The binder covers a largely helical surface of MntR, a transcriptional regulator from Treponema. This surface mixes charged side chains with a hydrophobic patch, and the binder, a nanobody, reaches it with all three CDR loops. Every structure and binding outcome described here is a model's prediction, not a measurement.

Target sequence: MYESGENYLETVLILQKEHDVVRSIDIARKLGVSKPSVSRAMGLLRQAGYIEMPENGPVFLTEKGRAEAERIYSRHCGLTSFLEKITGVSRAQAEENACRIEHIIDDDVFQGILNYMHTTLK

Starting nanobody: ELQLVESGGGLVQAGGSLTVSCAASGFFIEFFPMGWSRQAPGKERELVAYINVSGEKTYEDTVKGRFTISRDNAKNTLYLQMNSLKPEDTAMYYCARLNYSNDRVLYWGQGTQVTVSG

Predicted complex (target, then binder):
């Protein structure tokens, strides 16, 4: 899955915690992107089996989509904590930079970071 | 080295309550899906509750409404509060670290025995 697809999928997971129903307009507002961009991304994610979206209806994560969104969210949280701890910057700044990294980092590298935090920074 | 150590099991009368705990070491539980499985005598292990990284909780139908999974990330500890216990809840209870699909256990604890009499 490419970087922008991961961003959309993670956003659906996050919005589900804040809303009873997640719609494309909610995603557009959260990400600050155009409605046509969201519509194209949702179509691709649906074709790939990550979401279900009834015609003009709400967006639902499939089991595959939820699993992937939870994996991405783990990277988001872990990298945010790591950056905050090692640099001392605000959580907001650490989170922003974590968002830039979480989609391109290899899993083995991320797991190494988590292990370093547990063994060295704890 | 990853370790999951359960505690808090014991003997309890039907209708009673019990909390089991799982102390994790070697990793931070807040970054992984975690759950509780149980194995009754003569049966296969079954996943009864799990909590995802996002905090979303899921329960097997036979325990829904009676069991509550929770975690304390600061203490790196997973909990299962069991209320309205029934004899069929008698089992060895295992702490588990799951894959993100929640359909496979990657690491198990040693287990803690829960016995419900009556």
């Amino acid at each position: 899955m490419y970087e922008s697809g991961e961003n959309y999928l993670e956003t659906v997971l996050i919005l589900q915690k804040e809303h009873d129903v997640v719609r494309s307009i909610d995603i557009a507002r959260k990400l600050g992107v155009s409605k046509p961009s969201v519509s194209r991304a949702m179509g691709l994610l649906r074709q790939a089996g990550y979401i279900e979206m009834p015609e003009n209806g709400p967006v639902f994560l499939t089991e595959k989509g939820r699993a992937e969104a939870e994996r991405i969210y783990s990277r988001h949280c872990g990298l945010t904590s790591f950056l905050e701890k090692i640099t001392g910057v605000s959580r907001a700044q650490a989170e922003e930079n974590a968002c830039r990294i979480e989609h391109i980092i290899d899993d083995d590298v991320f797991q190494g970071i988590l292990n370093y935090m547990h063994t060295t920074l704890k | 080295e990853l370790q999951l150590v359960e505690s808090g099991g014991g003997l309890v009368q039907a209708g009673g309550s019990l909390t089991v705990s799982c102390a994790a070491s070697g990793f931070f539980i807040e970054f992984f899906p975690m759950g509780w499985s149980r194995q009754a005598p003569g049966k296969e292990r079954e996943l009864v509750a799990y909590i995802n990284v996002s905090g979303e909780k899921t329960y097997e139908d036979t325990v829904k409404g009676r069991f509550t999974i929770s975690r304390d990330n600061a203490k790196n500890t997973l909990y299962l509060q069991m209320n309205s216990l029934k004899p069929e809840d008698t089992a060895m209870y295992y702490c588990a670290r799951l894959n993100y699909s929640n359909d496979r256990v990657l690491y198990w604890g040693q287990g803690t025995q829960v016995t419900v009499s009556g």

Numbering is sequential along each chain and follows no antibody scheme. At the start, the binder's CDR1 covers the target's C77, G78, L114, M117 and H118. CDR2 gathers around the target's E70 and Y73, and CDR3 rests on the helical stretch from A67 to S74. Each round makes a mutation in the incumbent, the best design so far, and compares the two.

## Round 1: F28D

What happens when F28D puts an acid in place of a ring in CDR1? Computed binding goes up, and the variant becomes the incumbent. F28 lies against the target's M117 and H118. Aspartate gives up M117 but stays against H118, hydrogen-bonds to it and forms a salt bridge with the target's K122. Polar pairing seems to suit this spot better than hydrophobic cover.

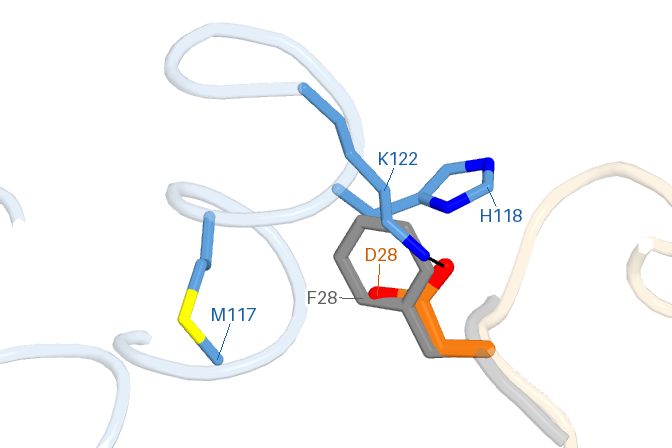
F28D, with the old side chain in gray, the new one in orange and the target's M117, H118 and K122 in blue. These views use one predicted model apiece and draw its polar contacts as dashes; the text follows the consensus of the predictions, so the two can differ.

## Round 2: Y100E

Does an acid also suit CDR3, as Y100E? Predicted binding is far weaker, so Y100 stays. The tyrosine rests on the target's E70, R71 and S74 and hydrogen-bonds to S74, whereas the variant cannot be placed reliably. Glutamate probably suffers both from lacking a ring and from sharing E70's charge.

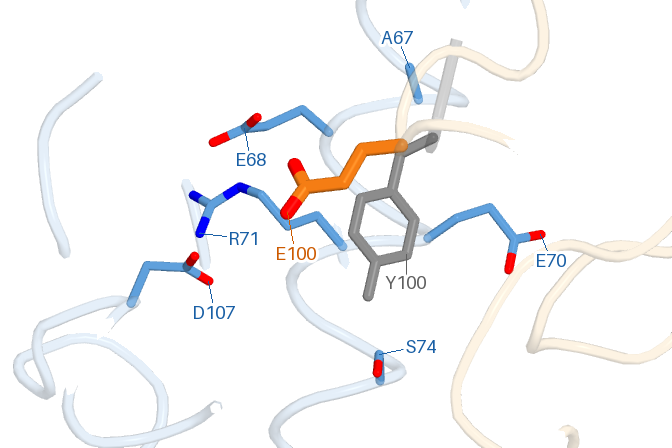
Y100E laid onto the earlier pose, near the target's E70, R71 and S74.

## Round 3: D28L

How does D28L, similar in shape but hydrophobic, fare in CDR1? Computed binding goes down sharply, and D28 is kept. No dependable pose emerges. Leucine can offer neither the hydrogen bond to the target's H118 nor the salt bridge to K122, which may explain the drop.

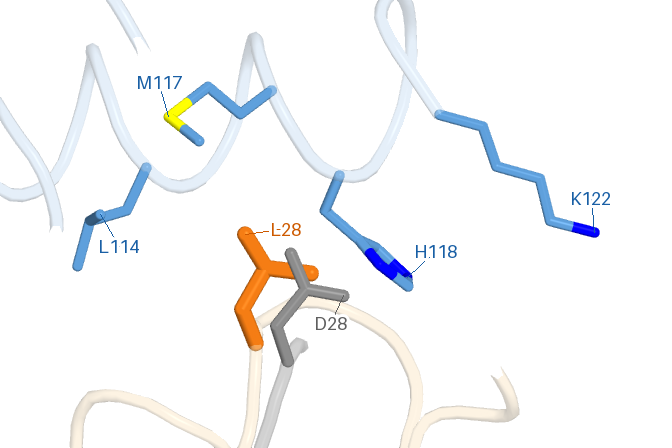
D28L beside the target's M117, H118 and K122.

## Round 4: S54D

What does S54D do in CDR2? It is predicted to impair binding severely and is set aside. S54 touches the target's L13 and Y73 and hydrogen-bonds to E70. The variant's placement is uncertain, but an acid so close to E70 would likely turn attraction into repulsion.

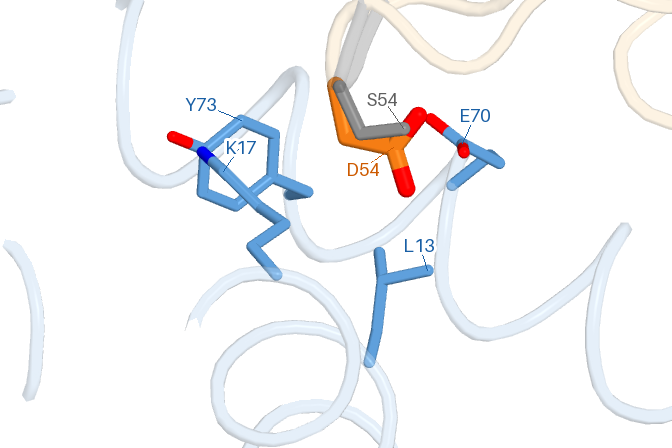
S54D overlaid on the earlier pose, with the target's L13, K17, E70 and Y73.

## Round 5: D28H

Can another polar residue serve in CDR1, through D28H? The variant is predicted to bind much more weakly, so aspartate remains. The model finds no convincing arrangement. Histidine could in principle hydrogen-bond to the target's H118, but it has no negative charge for K122, suggesting that polarity alone is insufficient.

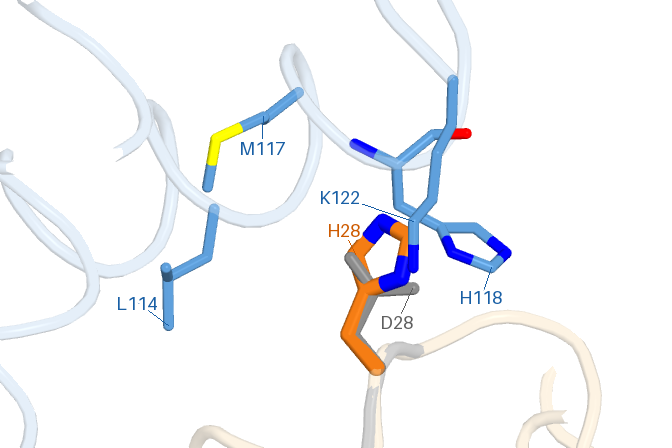
D28H on the earlier pose, near the target's M117, H118 and K122.

## Round 6: D103N

What follows when D103N removes a charge from CDR3? Computed binding falls steeply, and the incumbent stands. D103 has no persistent contact with the target, yet the variant lacks a reliable pose. The contacts do not explain this, though an effect on loop shape is possible.

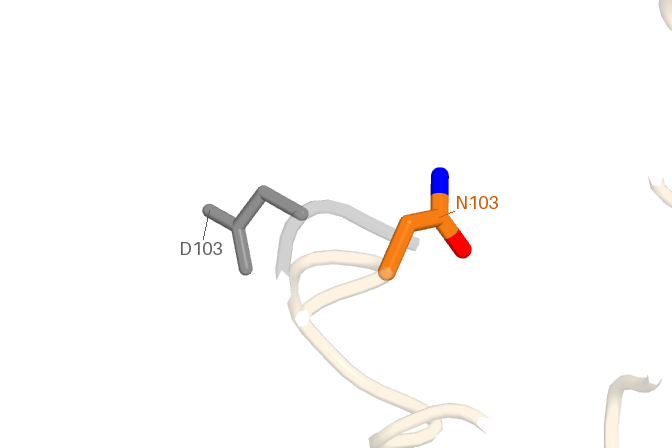
D103N on the earlier pose, with no target residue close enough to draw.

## Round 7: F27L

Can leucine stand in for a CDR1 phenylalanine, as F27L? Predicted binding is much weaker, so F27 stays. Its contact is a backbone hydrogen bond to the target's H118, which leucine could also make, yet the variant's position is unresolved. The ring may help hold the loop in shape.

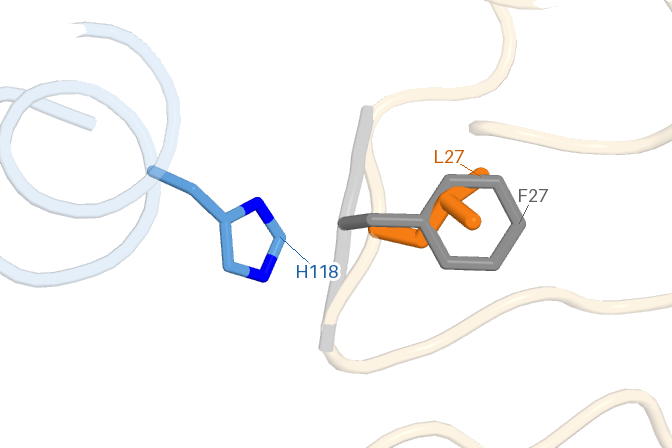
F27L laid onto the earlier pose, beside the target's H118.

## Round 8: V53K

How does a positive charge in CDR2, from V53K, turn out? It is predicted to impair binding greatly, and valine is retained. V53 sits against the target's Y73 and S74, with a backbone hydrogen bond to E70. Although lysine might pair with E70, no trustworthy pose appears, perhaps because the long chain fits poorly.

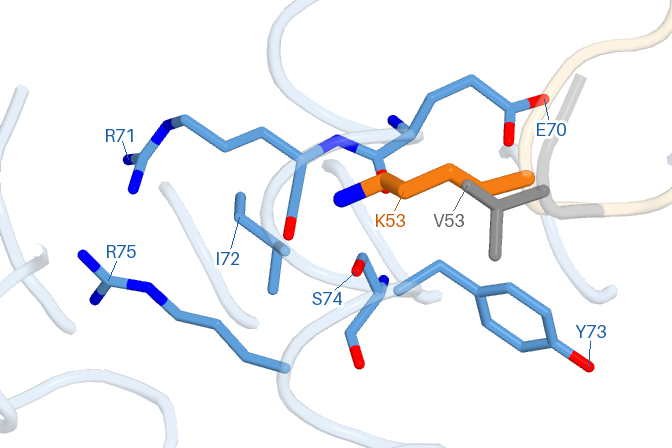
V53K on the earlier pose, among the target's E70, Y73 and S74.

## Round 9: N52G

What if N52G removes a CDR2 side chain altogether? Computed binding goes down, and the mutation is dropped. N52 leans on the target's E70, while the glycine variant has no clear placement. Lost packing and a more flexible loop are both plausible causes.

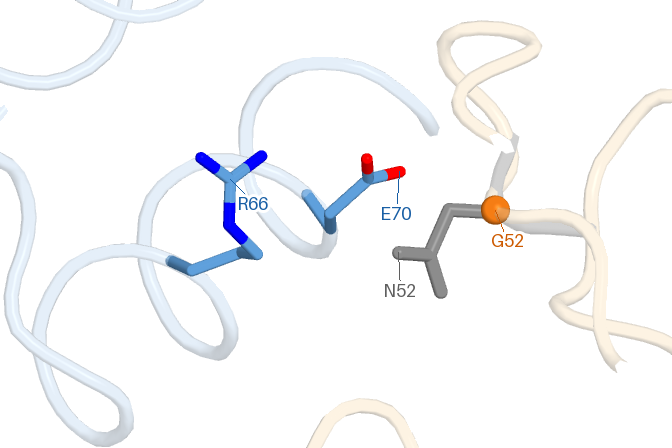
N52G near the target's R66 and E70.

## Round 10: S54F

Does CDR2 suit an aromatic ring, introduced by S54F? The variant is predicted to bind far more weakly, so serine stays. Phenylalanine might seem a match for the target's L13 and Y73, but the model cannot settle on a complex. The ring probably crowds the site, and it lacks serine's hydroxyl for bonding to the target's E70.

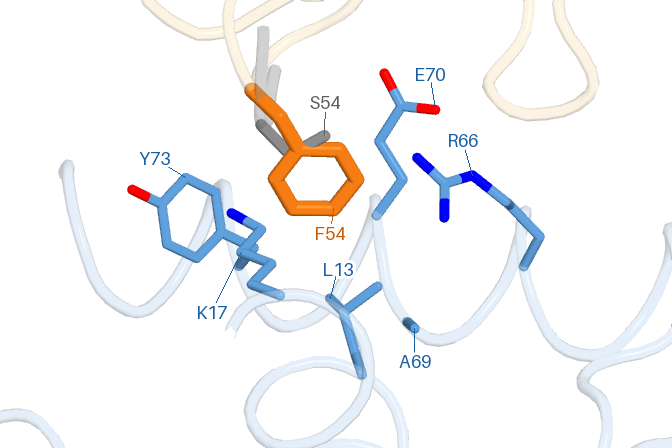
S54F with the target's L13, K17, E70 and Y73.

## Round 11: V53F

What about V53F, which enlarges a CDR2 residue but keeps it hydrophobic? Computed binding drops a long way, leaving the incumbent in place. Valine's fit against the target's Y73 and S74 gives way to an uncertain pose. Taken with lysine, this points to size as a likely problem.

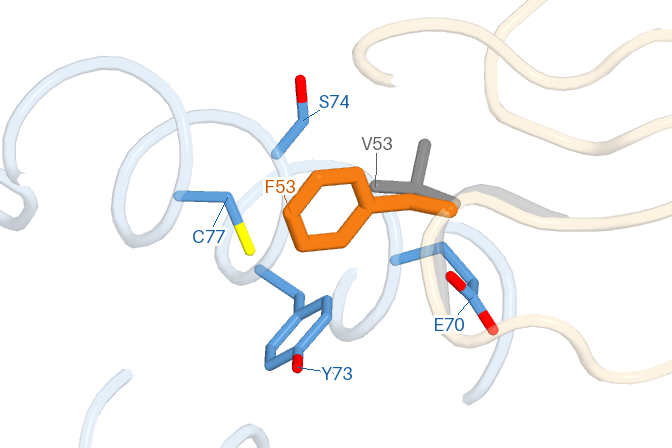
V53F overlaid on the earlier pose, with the target's E70, Y73, S74 and C77.

## Round 12: N52W

How does CDR2 respond to the largest side chain, in N52W? Predicted binding is stronger, and F28D+N52W becomes the incumbent. Where asparagine touches only the target's E70, tryptophan spreads over R66, A67 and E70. That broader cover apparently outweighs losses elsewhere: backbone hydrogen bonds from the binder's G26 and V53 to the target's H118 and E70, respectively, and the contact of binder S54 with target L13.

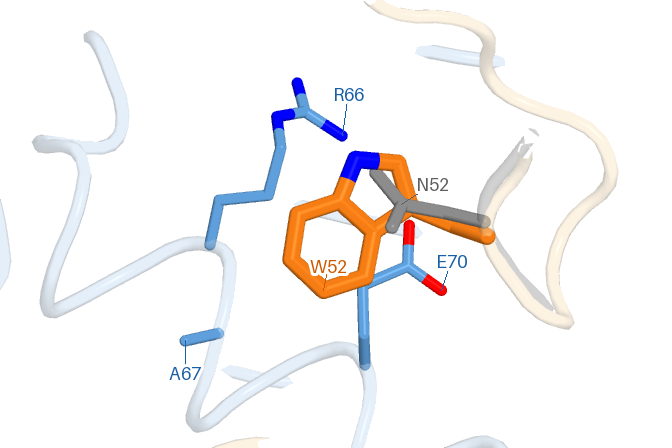
N52W beside the target's R66, A67 and E70.

## Round 13: V53R

With tryptophan next door, what does V53R do? It is predicted to impair binding heavily, so V53 remains. Valine now rests on the target's S74, and the arginine variant cannot be positioned with confidence. Excess bulk again seems the likeliest cause.

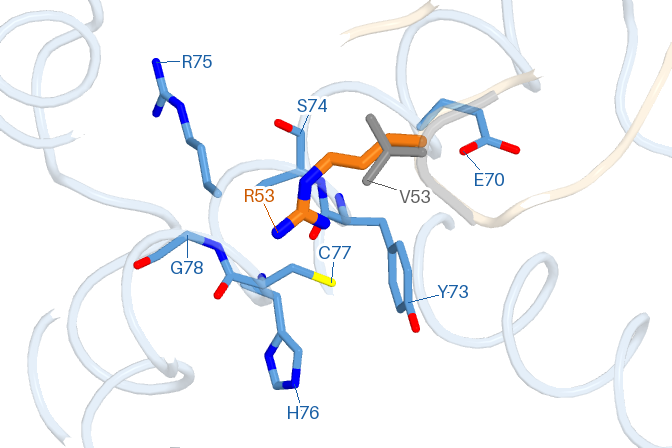
V53R on the earlier pose, near the target's E70, Y73, S74 and C77.

## Round 14: W52Y

Is a smaller aromatic, from W52Y, enough in CDR2? Computed binding goes down, and tryptophan is kept. Tyrosine still meets the target's R66 and E70 but misses A67, suggesting that the breadth of the indole ring matters.

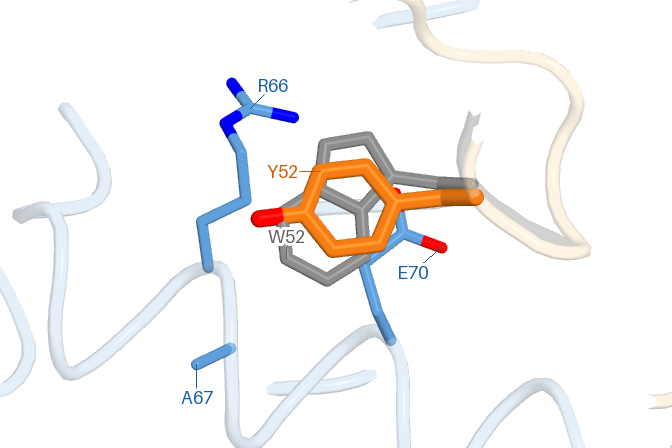
W52Y with the target's R66, A67 and E70.

## Round 15: E56D

What comes of shortening a CDR2 acid with E56D? Predicted binding is about the same, and E56 stays. Glutamate only grazes the target's K17, R66 and E70. Aspartate forms salt bridges with K17 and R66 and a hydrogen bond to the target's Q16, while the binder's S54 gains one to K17. However, the acid sits near the like-charged E70, and binder Y100 loses its packing against target S74, so gains and costs may cancel.

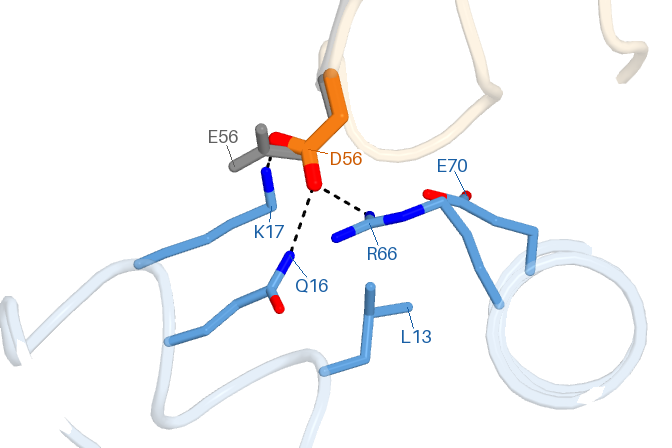
E56D among the target's Q16, K17, R66 and E70.

## Round 16: V53S

Would a small polar residue, from V53S, suit CDR2? The variant is predicted to bind more weakly and is not carried forward. Valine presses on the target's S74, whereas serine merely brushes E70 and S74. It probably leaves the space underfilled, a milder fault than overfilling it.

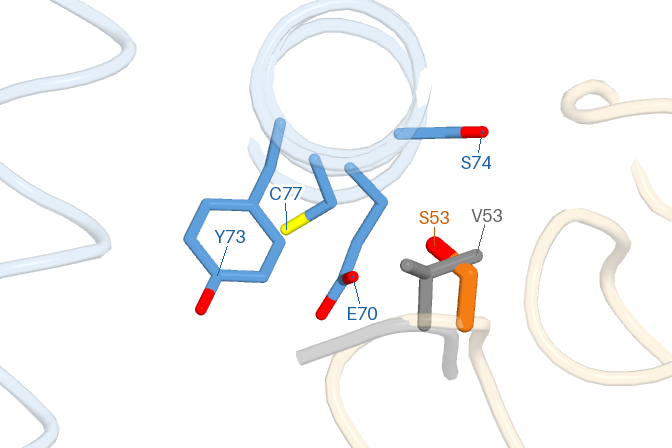
V53S near the target's E70, Y73, S74 and C77.

## Round 17: G26E

What happens when G26E adds a charged side chain to CDR1? Computed binding is essentially unchanged, so glycine is retained. Both residues make only glancing contact with the target's H118, and glutamate appears to find no useful partner.

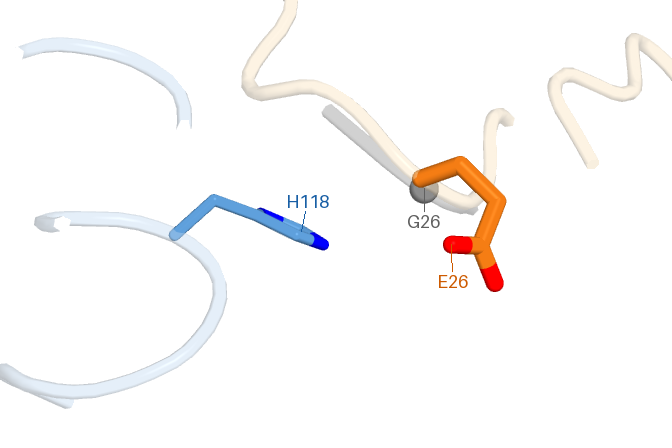
G26E beside the target's H118.

## Round 18: Y100F

How does CDR3 fare when Y100F removes a hydroxyl? The mutation is predicted to improve binding and joins the incumbent. Both rings lie on the target's E70, R71 and S74, and tyrosine's earlier hydrogen bond to S74 is already absent. The binder's G26 and V53 regain their backbone hydrogen bonds to the target's H118 and E70, which suggests a subtle reseating of the nanobody.

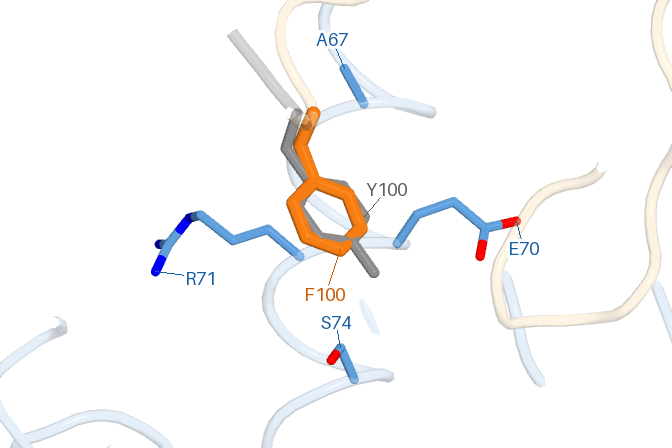
Y100F with the target's A67, E70, R71 and S74.

## What the target asks of a binder

The best design overall is F28D+N52W+Y100F. It is predicted to bind far more tightly than the start, with moderate confidence in the modelled interface.

Final nanobody: ELQLVESGGGLVQAGGSLTVSCAASGFDIEFFPMGWSRQAPGKERELVAYIWVSGEKTYEDTVKGRFTISRDNAKNTLYLQMNSLKPEDTAMYYCARLNFSNDRVLYWGQGTQVTVSG

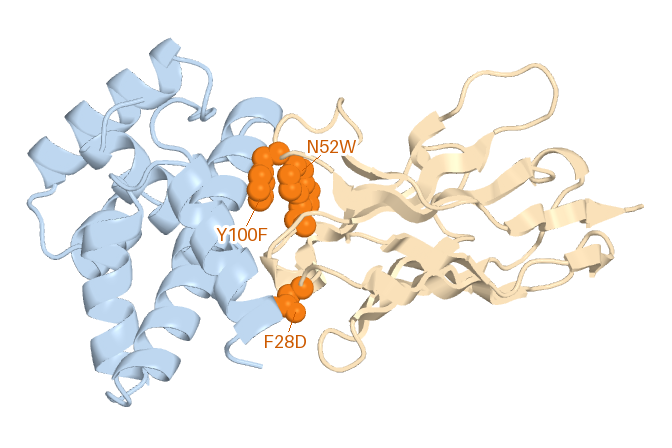
The final complex, with the target in pale blue, the binder in pale orange and the side chains of F28D+N52W+Y100F as orange spheres.

In CDR1, the predictions favor aspartate at position 28 over phenylalanine, leucine or histidine. It hydrogen-bonds to the target's H118, although its salt bridge to K122 is absent from the final model. The binder's F31 covers the target's C77, G78, L114 and M117, and binder F32 also meets L114, but neither ring is tested by mutation.

Along the target helix bearing E70 and S74, the predictions favor a broad tryptophan at binder position 52, a compact hydrophobic valine at 53, a small hydrogen-bonding serine at 54 and phenylalanine at 100. They disfavor acids at 54 or 100, both close to the target's E70, and bulky side chains at 53 or 54. They also favor keeping the binder's F27 and D103, whose importance the contacts leave unexplained, while positions 26 and 56 tolerate the mutations tried without a predicted gain.